A nanobody against a bacterial TfoX C-terminal domain-containing protein: design review

Target, TfoX C-terminal domain-containing protein: MTELTSMTNIGAEMARKLRAVGIHSAEELMETGSKEAFFRLKTLYPQVCLVHLYTLEGAVQNVEFNSLSRDQKRDLRAFSDCLKGRTPPPPKAANPSENEDRL
Starting binder, a nanobody numbered straight along the chain: EVQLQESGGGLVQAGGSLRLSCAASGRTSSIRSMGWFRQAPGKEREFVAEILLRIGFAYYADSVKGRFTISRDNAKNTVYLQMNSLKPEDTAVYYCAAISGGGTRYEYWGQGTQVTVSS

The predicted pose of the binder on its target:
Amino acid sequence: MTELTSMTNIGAEMARKLRAVGIHSAEELMETGSKEAFFRLKTLYPQVCLVHLYTLEGAVQNVEFNSLSRDQKRDLRAFSDCLKGRTPPPPKAANPSENEDRL
Amino acid sequence: EVQLQESGGGLVQAGGSLRLSCAASGRTSSIRSMGWFRQAPGKEREFVAEILLRIGFAYYADSVKGRFTISRDNAKNTVYLQMNSLKPEDTAVYYCAAISGGGTRYEYWGQGTQVTVSS
Repeated sequence: MTELTSMTNIGAEMARKLRAVGIHSAEELMETGSKEAFFRLKTLYPQVCLVHLYTLEGAVQNVEFNSLSRDQKRDLRAFSDCLKGRTPPPPKAANPSENEDRL
Repeated sequence: EVQLQESGGGLVQAGGSLRLSCAASGRTSSIRSMGWFRQAPGKEREFVAEILLRIGFAYYADSVKGRFTISRDNAKNTVYLQMNSLKPEDTAVYYCAAISGGGTRYEYWGQGTQVTVSS
């Protein structure tokens, strides 16, 4: 079992949250996938947002989350937007100018 | 390897309903998500709906929200697309697709089923 923090994009804070939702290793995150992992995280931590979903997908693919393609980001955004309709909206973002709640 | 078989397409009047089915066979235990795409003549293929099979969460393209419902029967390795309040612009070939493992790339595709909505 490989530690979560060995994955690209995954730091100690994200690893702690993933363990809290039952994902304890890199192998478990890769099998669970970014969307189901984000679903669990959003349920327990309503403040997680679209950037965290990108982070999880990058980890699964072993790429920097900034390297995800435009099509991949569009798919993940659609998932995240539908999930907001089932859970409370995240807190307002720290950057108020031209701010988008989705990022 | 996974094979996907669509069924249930056809001709229907505007305002009508159809139910598409997609049965998966082969190494289905690795499938994490299934979805529907559609392609109208002269247009790019577009996303319609996806369901995460283990948790049952479904989500949709804006153009079909409230009219289409994707559902699953894990025991039969089958997903359904219930299409209500159909419009002529829903006319397309509908493709079933599947994601294996934890990725987001659709690796398996069905042959497609034609849906035609007349006004």

Every structure here, and every gain, loss or tie, was computed rather than measured in the laboratory.

The first variant carried a single substitution in CDR3, G101→R. In the starting design, the binder's G101 made only marginal contact with the target's E31. The variant scored level with the incumbent in silico, so the starting design stayed in place. R101 also met E31 only marginally, and the modelled pose shifted around it. Binder residue R32 lost its salt bridge with E31, G102 lost a backbone-to-backbone hydrogen bond with M30, and T104 exchanged a hydrogen bond to E57 for packing against Q61. An arginine beside an acidic residue is reasonable chemistry, but any benefit was probably offset by these losses.

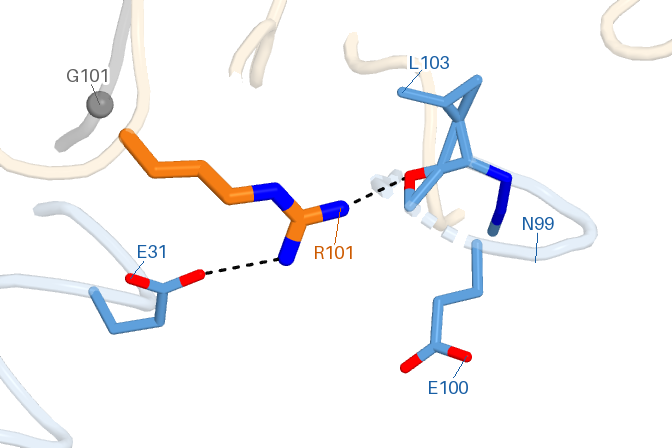
Close-up of G101→R with the old side chain in gray, the new one in orange and target residues E31, N99, E100 and L103 in blue. Dashes in these pictures mark polar contacts in a single prediction; the text follows the consensus of the predictions, so the two can differ.

The next variant, also built on the starting design, combined R32→K + G56→D + G101→R. R32, in CDR1, held a salt bridge with the target's E31; G56, in CDR2, had no steady target contact; G101 sat at the edge of E31. Together the three substitutions outperformed the incumbent in silico, and this variant became the new incumbent. K32 now made a side-chain hydrogen bond to the backbone of E31, D56 still touched nothing steadily, and R101 remained marginal. Elsewhere, the binder's F47 gained packing on D75, Y59 packed on K35 but lost its hydrogen bonds to K35 and D75, and T104 packed on V60. G101→R alone had been neutral, so the gain probably needed one or both of the other changes, but nothing here separates them.

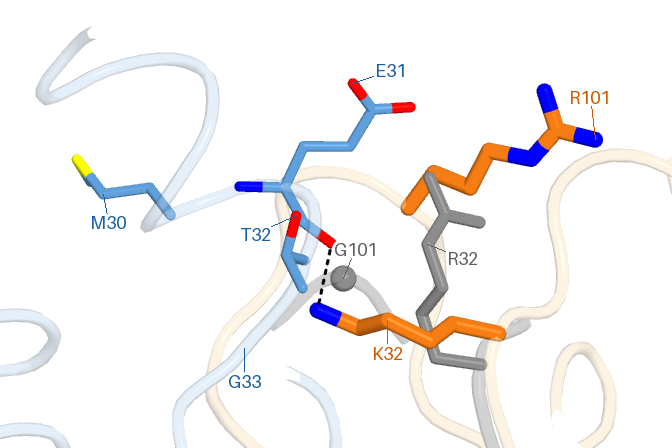
Close-up of R32→K and G101→R with target residues M30, E31, T32 and G33.

F57→A came next, in CDR2. The binder's F57 packed on five target residues: F39, F79, C82, L83 and R86. This variant ranked far worse than the incumbent, which was kept. The model gave no reliable placement for A57, so its new contacts cannot be read. The likely reason is size: a methyl group cannot fill the space that the phenylalanine ring occupied in this largely hydrophobic pocket.

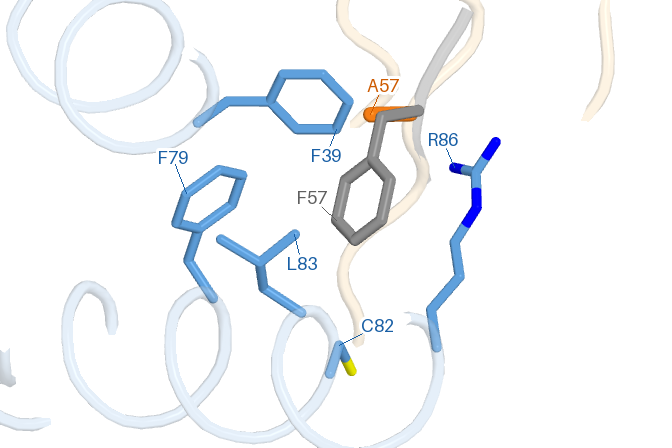
Close-up of F57→A, the variant laid onto the earlier design's pose, with target residues F39, F79, C82, L83 and R86.

T104→R tested CDR3. T104 packed on the target's V60, and its backbone hydrogen-bonded to Q61. The predicted ranking was essentially unchanged, and the incumbent stayed. R104 kept the backbone hydrogen bond to Q61, packed on M30 and added a side-chain hydrogen bond to the backbone of V60, while neighboring R105 lost its hydrogen bond to Q61. The new contacts and the lost one may roughly have cancelled out.

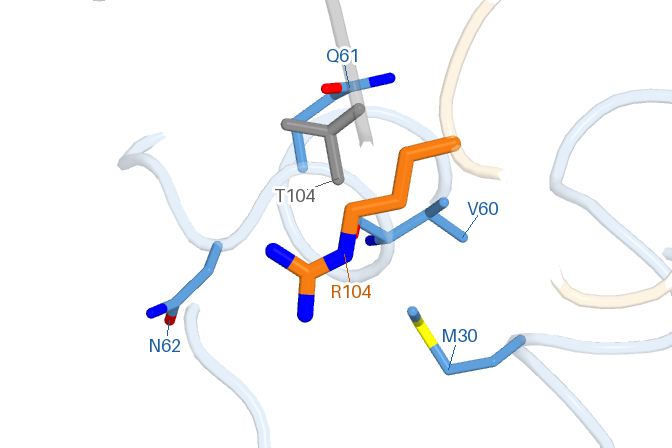
Close-up of T104→R with target residues M30, V60, Q61 and N62.

The following variant changed that neighbor, R105→E. In the incumbent, R105 packed on the target's Q61 and hydrogen-bonded to it. The substitution was predicted to diminish binding, and the incumbent was retained. E105 had no steady target contact, and the pose shifted. A shorter side chain of opposite charge probably could not replace arginine's hold on Q61.

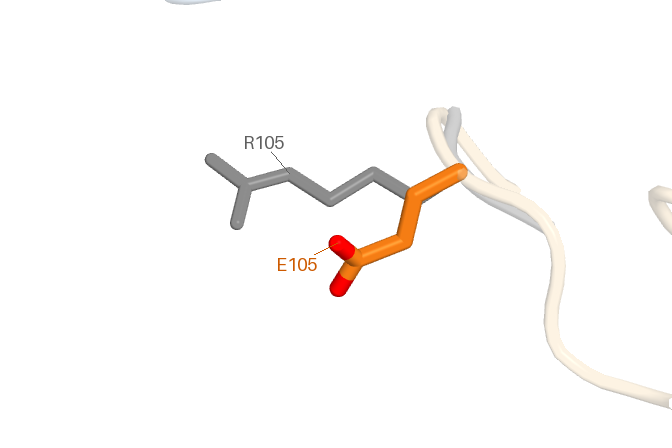
Close-up of R105→E, the old binder laid onto the new pose, with no target residue close enough to be drawn.

Y59→K returned to CDR2. Y59 packed on the target's K35, A78, F79 and C82, a mix of aliphatic, aromatic and sulfur-bearing surface. The variant scored far below the incumbent, which remained the base for further work. No dependable pose emerged for K59. Lysine gives up the aromatic ring and brings a positive charge towards the target's own K35, which plausibly accounts for the predicted loss.

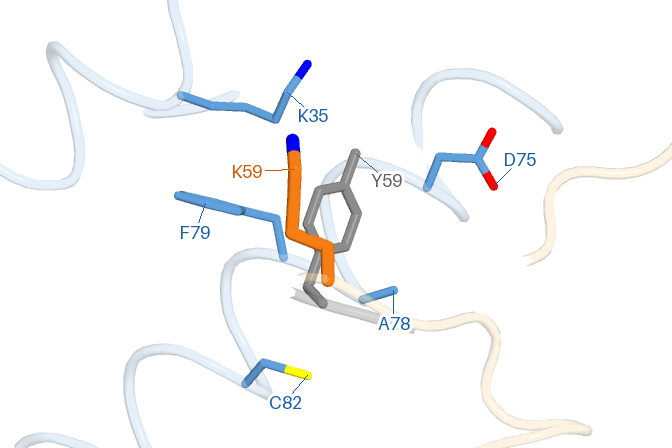
Close-up of Y59→K, the variant laid onto the earlier design's pose, with target residues K35, D75, A78, F79 and C82.

R105→T tried a small, neutral side chain at the CDR3 position that packed on and hydrogen-bonded to Q61. It underperformed the incumbent in silico, so R105 was kept. T105 only grazed Q61 and lost the hydrogen bond. Threonine is probably too short to do arginine's work here, whatever its charge.

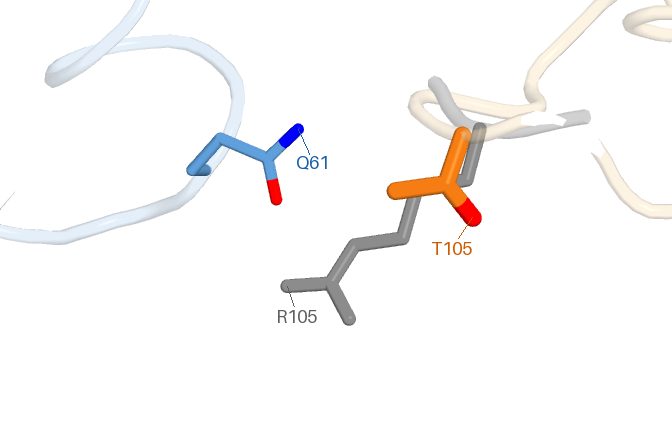
Close-up of R105→T with target residue Q61.

Y106→F removed a hydroxyl group from a CDR3 residue that had no steady contact with the target. The variant ranked better than the incumbent and replaced it. F106 did not touch the target steadily either; the one recorded gain was a hydrogen bond from the backbone of G102 to the target's E31. Any benefit is therefore likely to be indirect, and the contacts do not show how it arises.

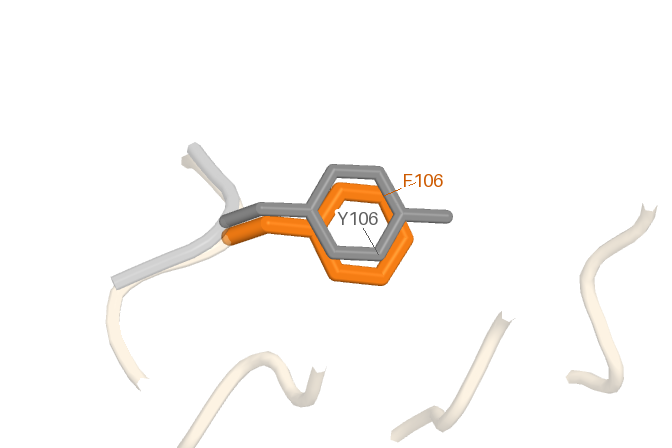
Close-up of Y106→F, with no target residue close enough to be drawn.

Three substitutions were then made together on this new incumbent: R54→S + Y59→L + T104→L. R54, in CDR2, formed a salt bridge with the target's E36 while lying near the like-charged R40. Y59 packed on K35, A78, F79 and C82, and T104 packed on V60 with a backbone hydrogen bond to Q61. The combination was predicted to diminish binding severely, and the incumbent stood. None of the three new residues had a trustworthy placement. Losing the charge that paired with E36 could have contributed, but this variant cannot divide the blame.

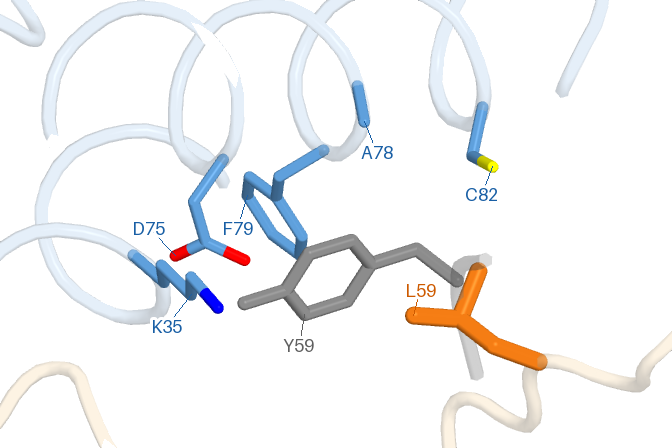
Close-up of Y59→L from the triple variant, with target residues K35, D75, A78, F79 and C82.

T104→S isolated a conservative change at 104, where the threonine packed on V60 and its backbone bonded to Q61. The variant scored below the incumbent, which was retained. S104 kept only slight contact with V60 and Q61, and the backbone hydrogen bond was gone. Serine lacks threonine's methyl group, so it probably offers too little surface to pack on V60.

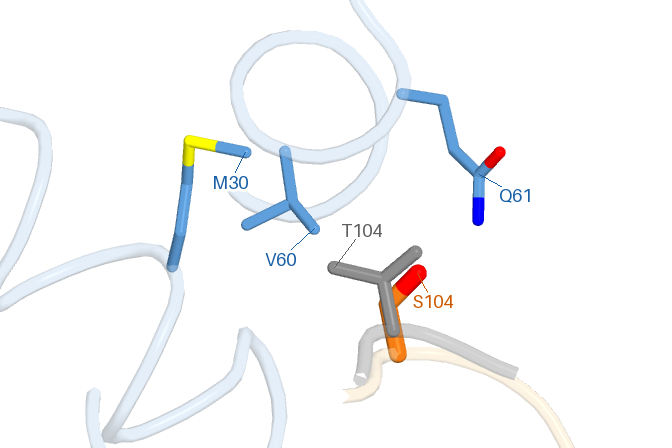
Close-up of T104→S with target residues M30, V60 and Q61.

F57→L revisited the CDR2 residue that packed on F39, F79, C82, L83 and R86. The variant ranked about level with the incumbent, which was left unchanged. L57 kept its packing on F79, C82, L83 and R86 and lost only F39. Leucine is still bulky and greasy, which probably explains why it was tolerated where alanine was not.

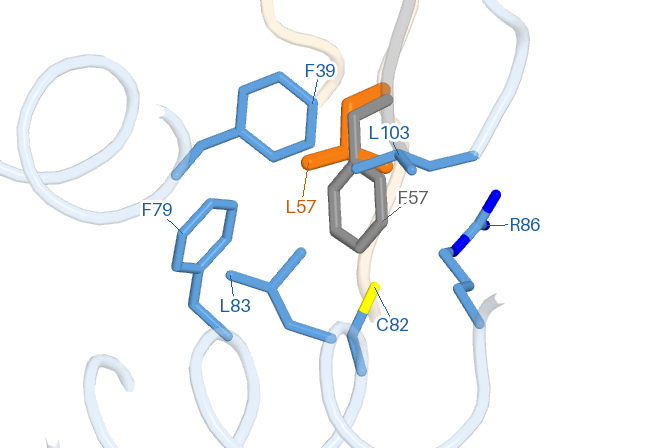
Close-up of F57→L with target residues F39, F79, C82, L83, R86 and L103.

E107→D shortened an acidic CDR3 side chain that had no steady target contact. This variant was predicted to boost binding and became the incumbent. D107 made no steady contact either, but the pose shifted and K32 gained a salt bridge with the target's E31. That new charge pair may help, though the contacts do not explain how a change at 107 brought it about.

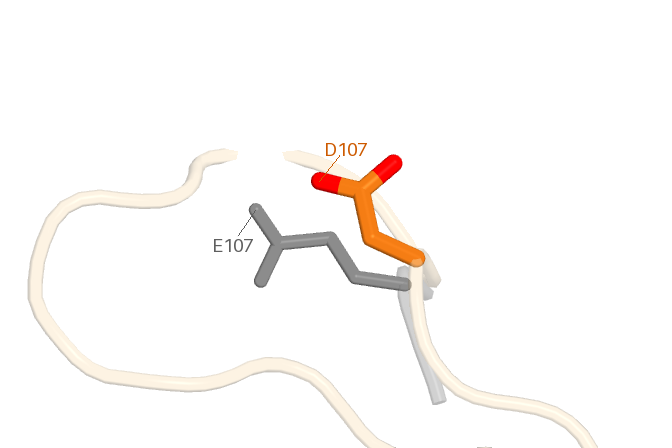
Close-up of E107→D, with no target residue close enough to be drawn.

The next variant combined I55→F + R101→G + T104→G. In the incumbent, I55 of CDR2 packed on the target's E36 and F39, R101 packed on E31, and T104 packed on M30 and V60 with a backbone hydrogen bond to Q61. The variant ranked far worse, and the incumbent was kept. F55 still packed on E36 and F39 and reached P90 and P91 as well, but G101 lost steady contact and G104 kept only a backbone hydrogen bond, now to E57. The pose shifted, and K32 lost its salt bridge with E31. Two glycines remove side chains that had been packing, a plausible part of the loss, though the three effects cannot be separated.

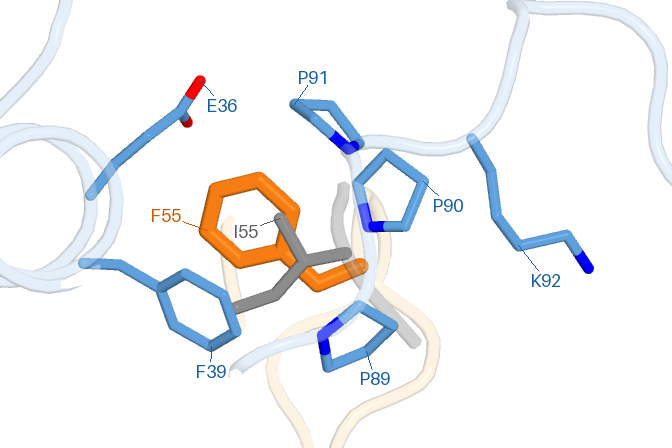
Close-up of I55→F, the old binder laid onto the new pose, with target residues E36, F39, P89, P90, P91 and K92.

K32→R swapped one positive side chain for another in CDR1. K32 packed on the target's E31, formed a salt bridge with it and hydrogen-bonded to its backbone. The variant scored far below the incumbent, so lysine stayed. R32 hydrogen-bonded to the backbones of M30 and E31 and packed on T32, but the salt bridge disappeared, as did the backbone hydrogen bonds from G102 to E31 and from T104 to Q61. Since both residues are positive, charge alone does not explain the drop; the bulkier arginine head group may fit less well.

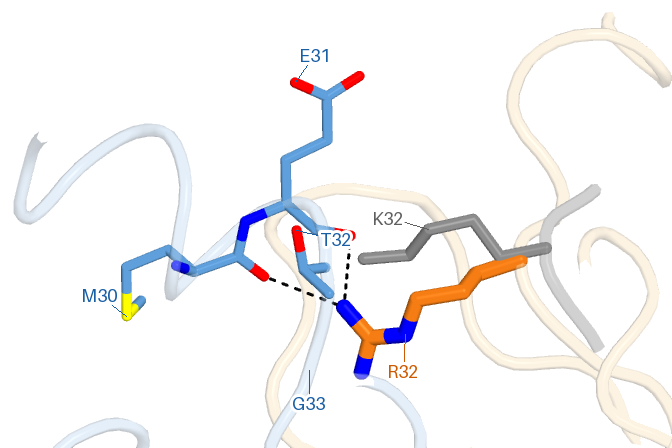
Close-up of K32→R with target residues M30, E31, T32 and G33.

Next came I55→V + Y59→W + G103→E. I55 packed on E36 and F39, Y59 on K35, A78, F79 and C82, and G103 of CDR3 made slight contact with M30. Together they underperformed the incumbent in silico, and it was retained. V55 kept both contacts, and W59 kept all of tyrosine's while adding D75, but E103 had no steady contact. The pose shifted: R54 gained a salt bridge with E31, while K32 lost its own and F47 lost its packing on D75. Because the contacts at 55 and 59 survived, the loss may lie in the shifted pose, but no single substitution can be blamed.

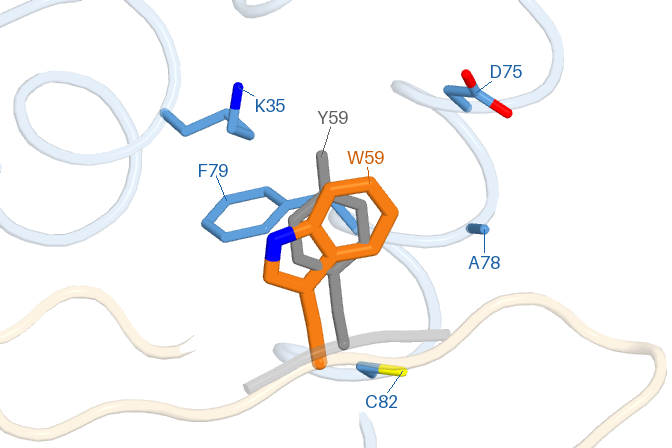
Close-up of Y59→W with target residues K35, D75, A78, F79 and C82.

Y59→L was then made alone, replacing the tyrosine that packed on K35, A78, F79 and C82. It was predicted to diminish binding sharply, and the incumbent held. L59 packed only on F79 and C82, F57 lost F39, F47 lost D75, and the binder's E50 now lay near the like-charged D75. Leucine is hydrophobic but lacks the broad aromatic ring, which probably cost it contact. The result also shows that this substitution alone can cause a large predicted loss, as seen earlier when it was one of three.

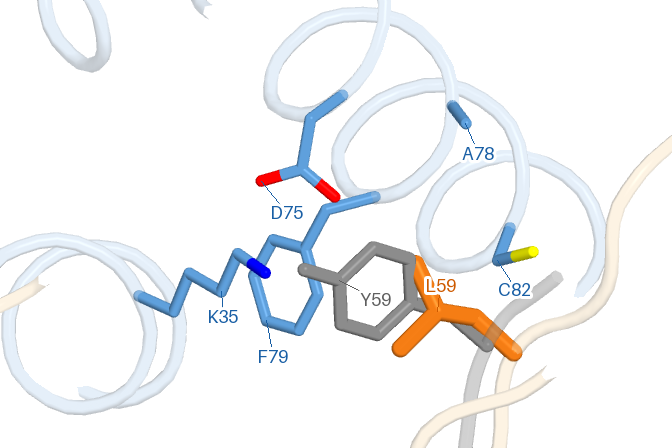
Close-up of Y59→L made alone, with target residues K35, D75, A78, F79 and C82.

Another combination was R54→D + T104→Y + R105→K. R54 packed on and formed a salt bridge with E36, T104 packed on M30 and V60 with a backbone hydrogen bond to Q61, and R105 lightly touched Q61. The variant ranked worse than the incumbent, which was not replaced. D54 sat near E36 with the same negative charge, Y104 packed on V60 and Q61 without the backbone hydrogen bond, and K105 had no steady contact. K32 also lost its salt bridge with E31. Turning an attraction at E36 into a repulsion probably hurt, although the other two changes may have contributed.

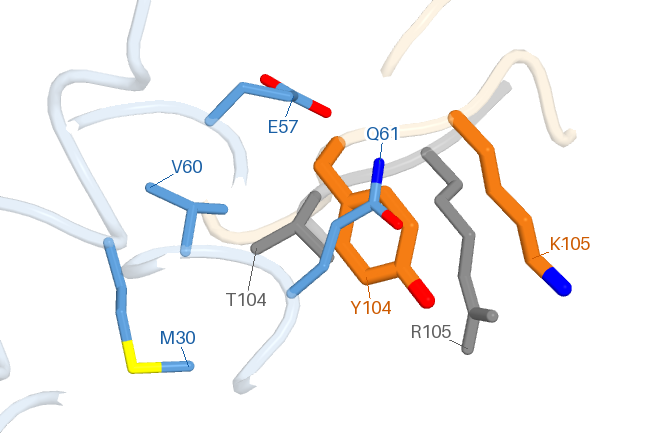
Close-up of T104→Y and R105→K with target residues M30, E57, V60 and Q61.

The best design overall was therefore the E107→D variant, which carried R32→K, G56→D, G101→R, Y106→F and E107→D and was predicted to rank far better than the starting binder.

Final design: EVQLQESGGGLVQAGGSLRLSCAASGRTSSIKSMGWFRQAPGKEREFVAEILLRIDFAYYADSVKGRFTISRDNAKNTVYLQMNSLKPEDTAVYYCAAISRGGTRFDYWGQGTQVTVSS

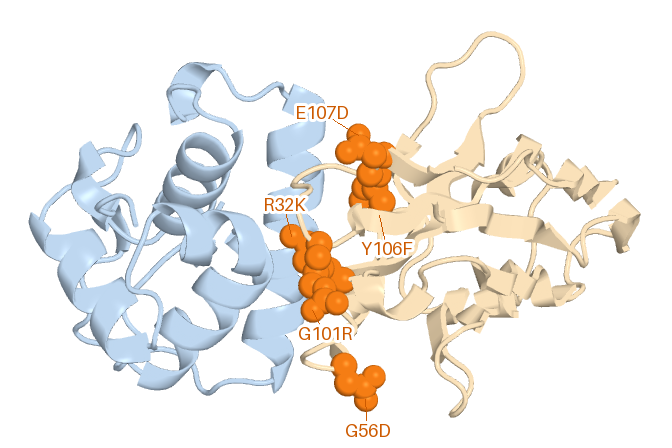
The whole final complex, with the target in pale blue, the binder in pale orange and the side chains that differ from the start shown as orange spheres.

For this target, the predictions favor a binder anchored by CDR2. Position 57 needs a large hydrophobic side chain for the pocket around F79, C82, L83 and R86: phenylalanine and leucine ranked alike, while alanine failed badly. Position 59 favors tyrosine against K35, A78, F79 and C82; lysine and leucine each cost a great deal, and tryptophan appeared only in a losing combination. The acidic residues E31 and E36 call for positive partners, lysine at 32 and arginine at 54. Arginine at 32 ranked far worse in the later design, while the case for 54 rests on combinations alone. In CDR3, threonine at 104 is a sound choice and arginine a neutral one, but serine is too slight; arginine at 105 is preferred over glutamate or threonine. Isoleucine at 55 was never bettered, though its replacements were tested only in company. Phenylalanine at 106 and aspartate at 107 are predicted to help without touching the target, for reasons the contacts leave open. The things to avoid are small or charged residues in the CDR2 pocket, negative charge facing E36, and loss of the CDR3 contacts with V60 and Q61.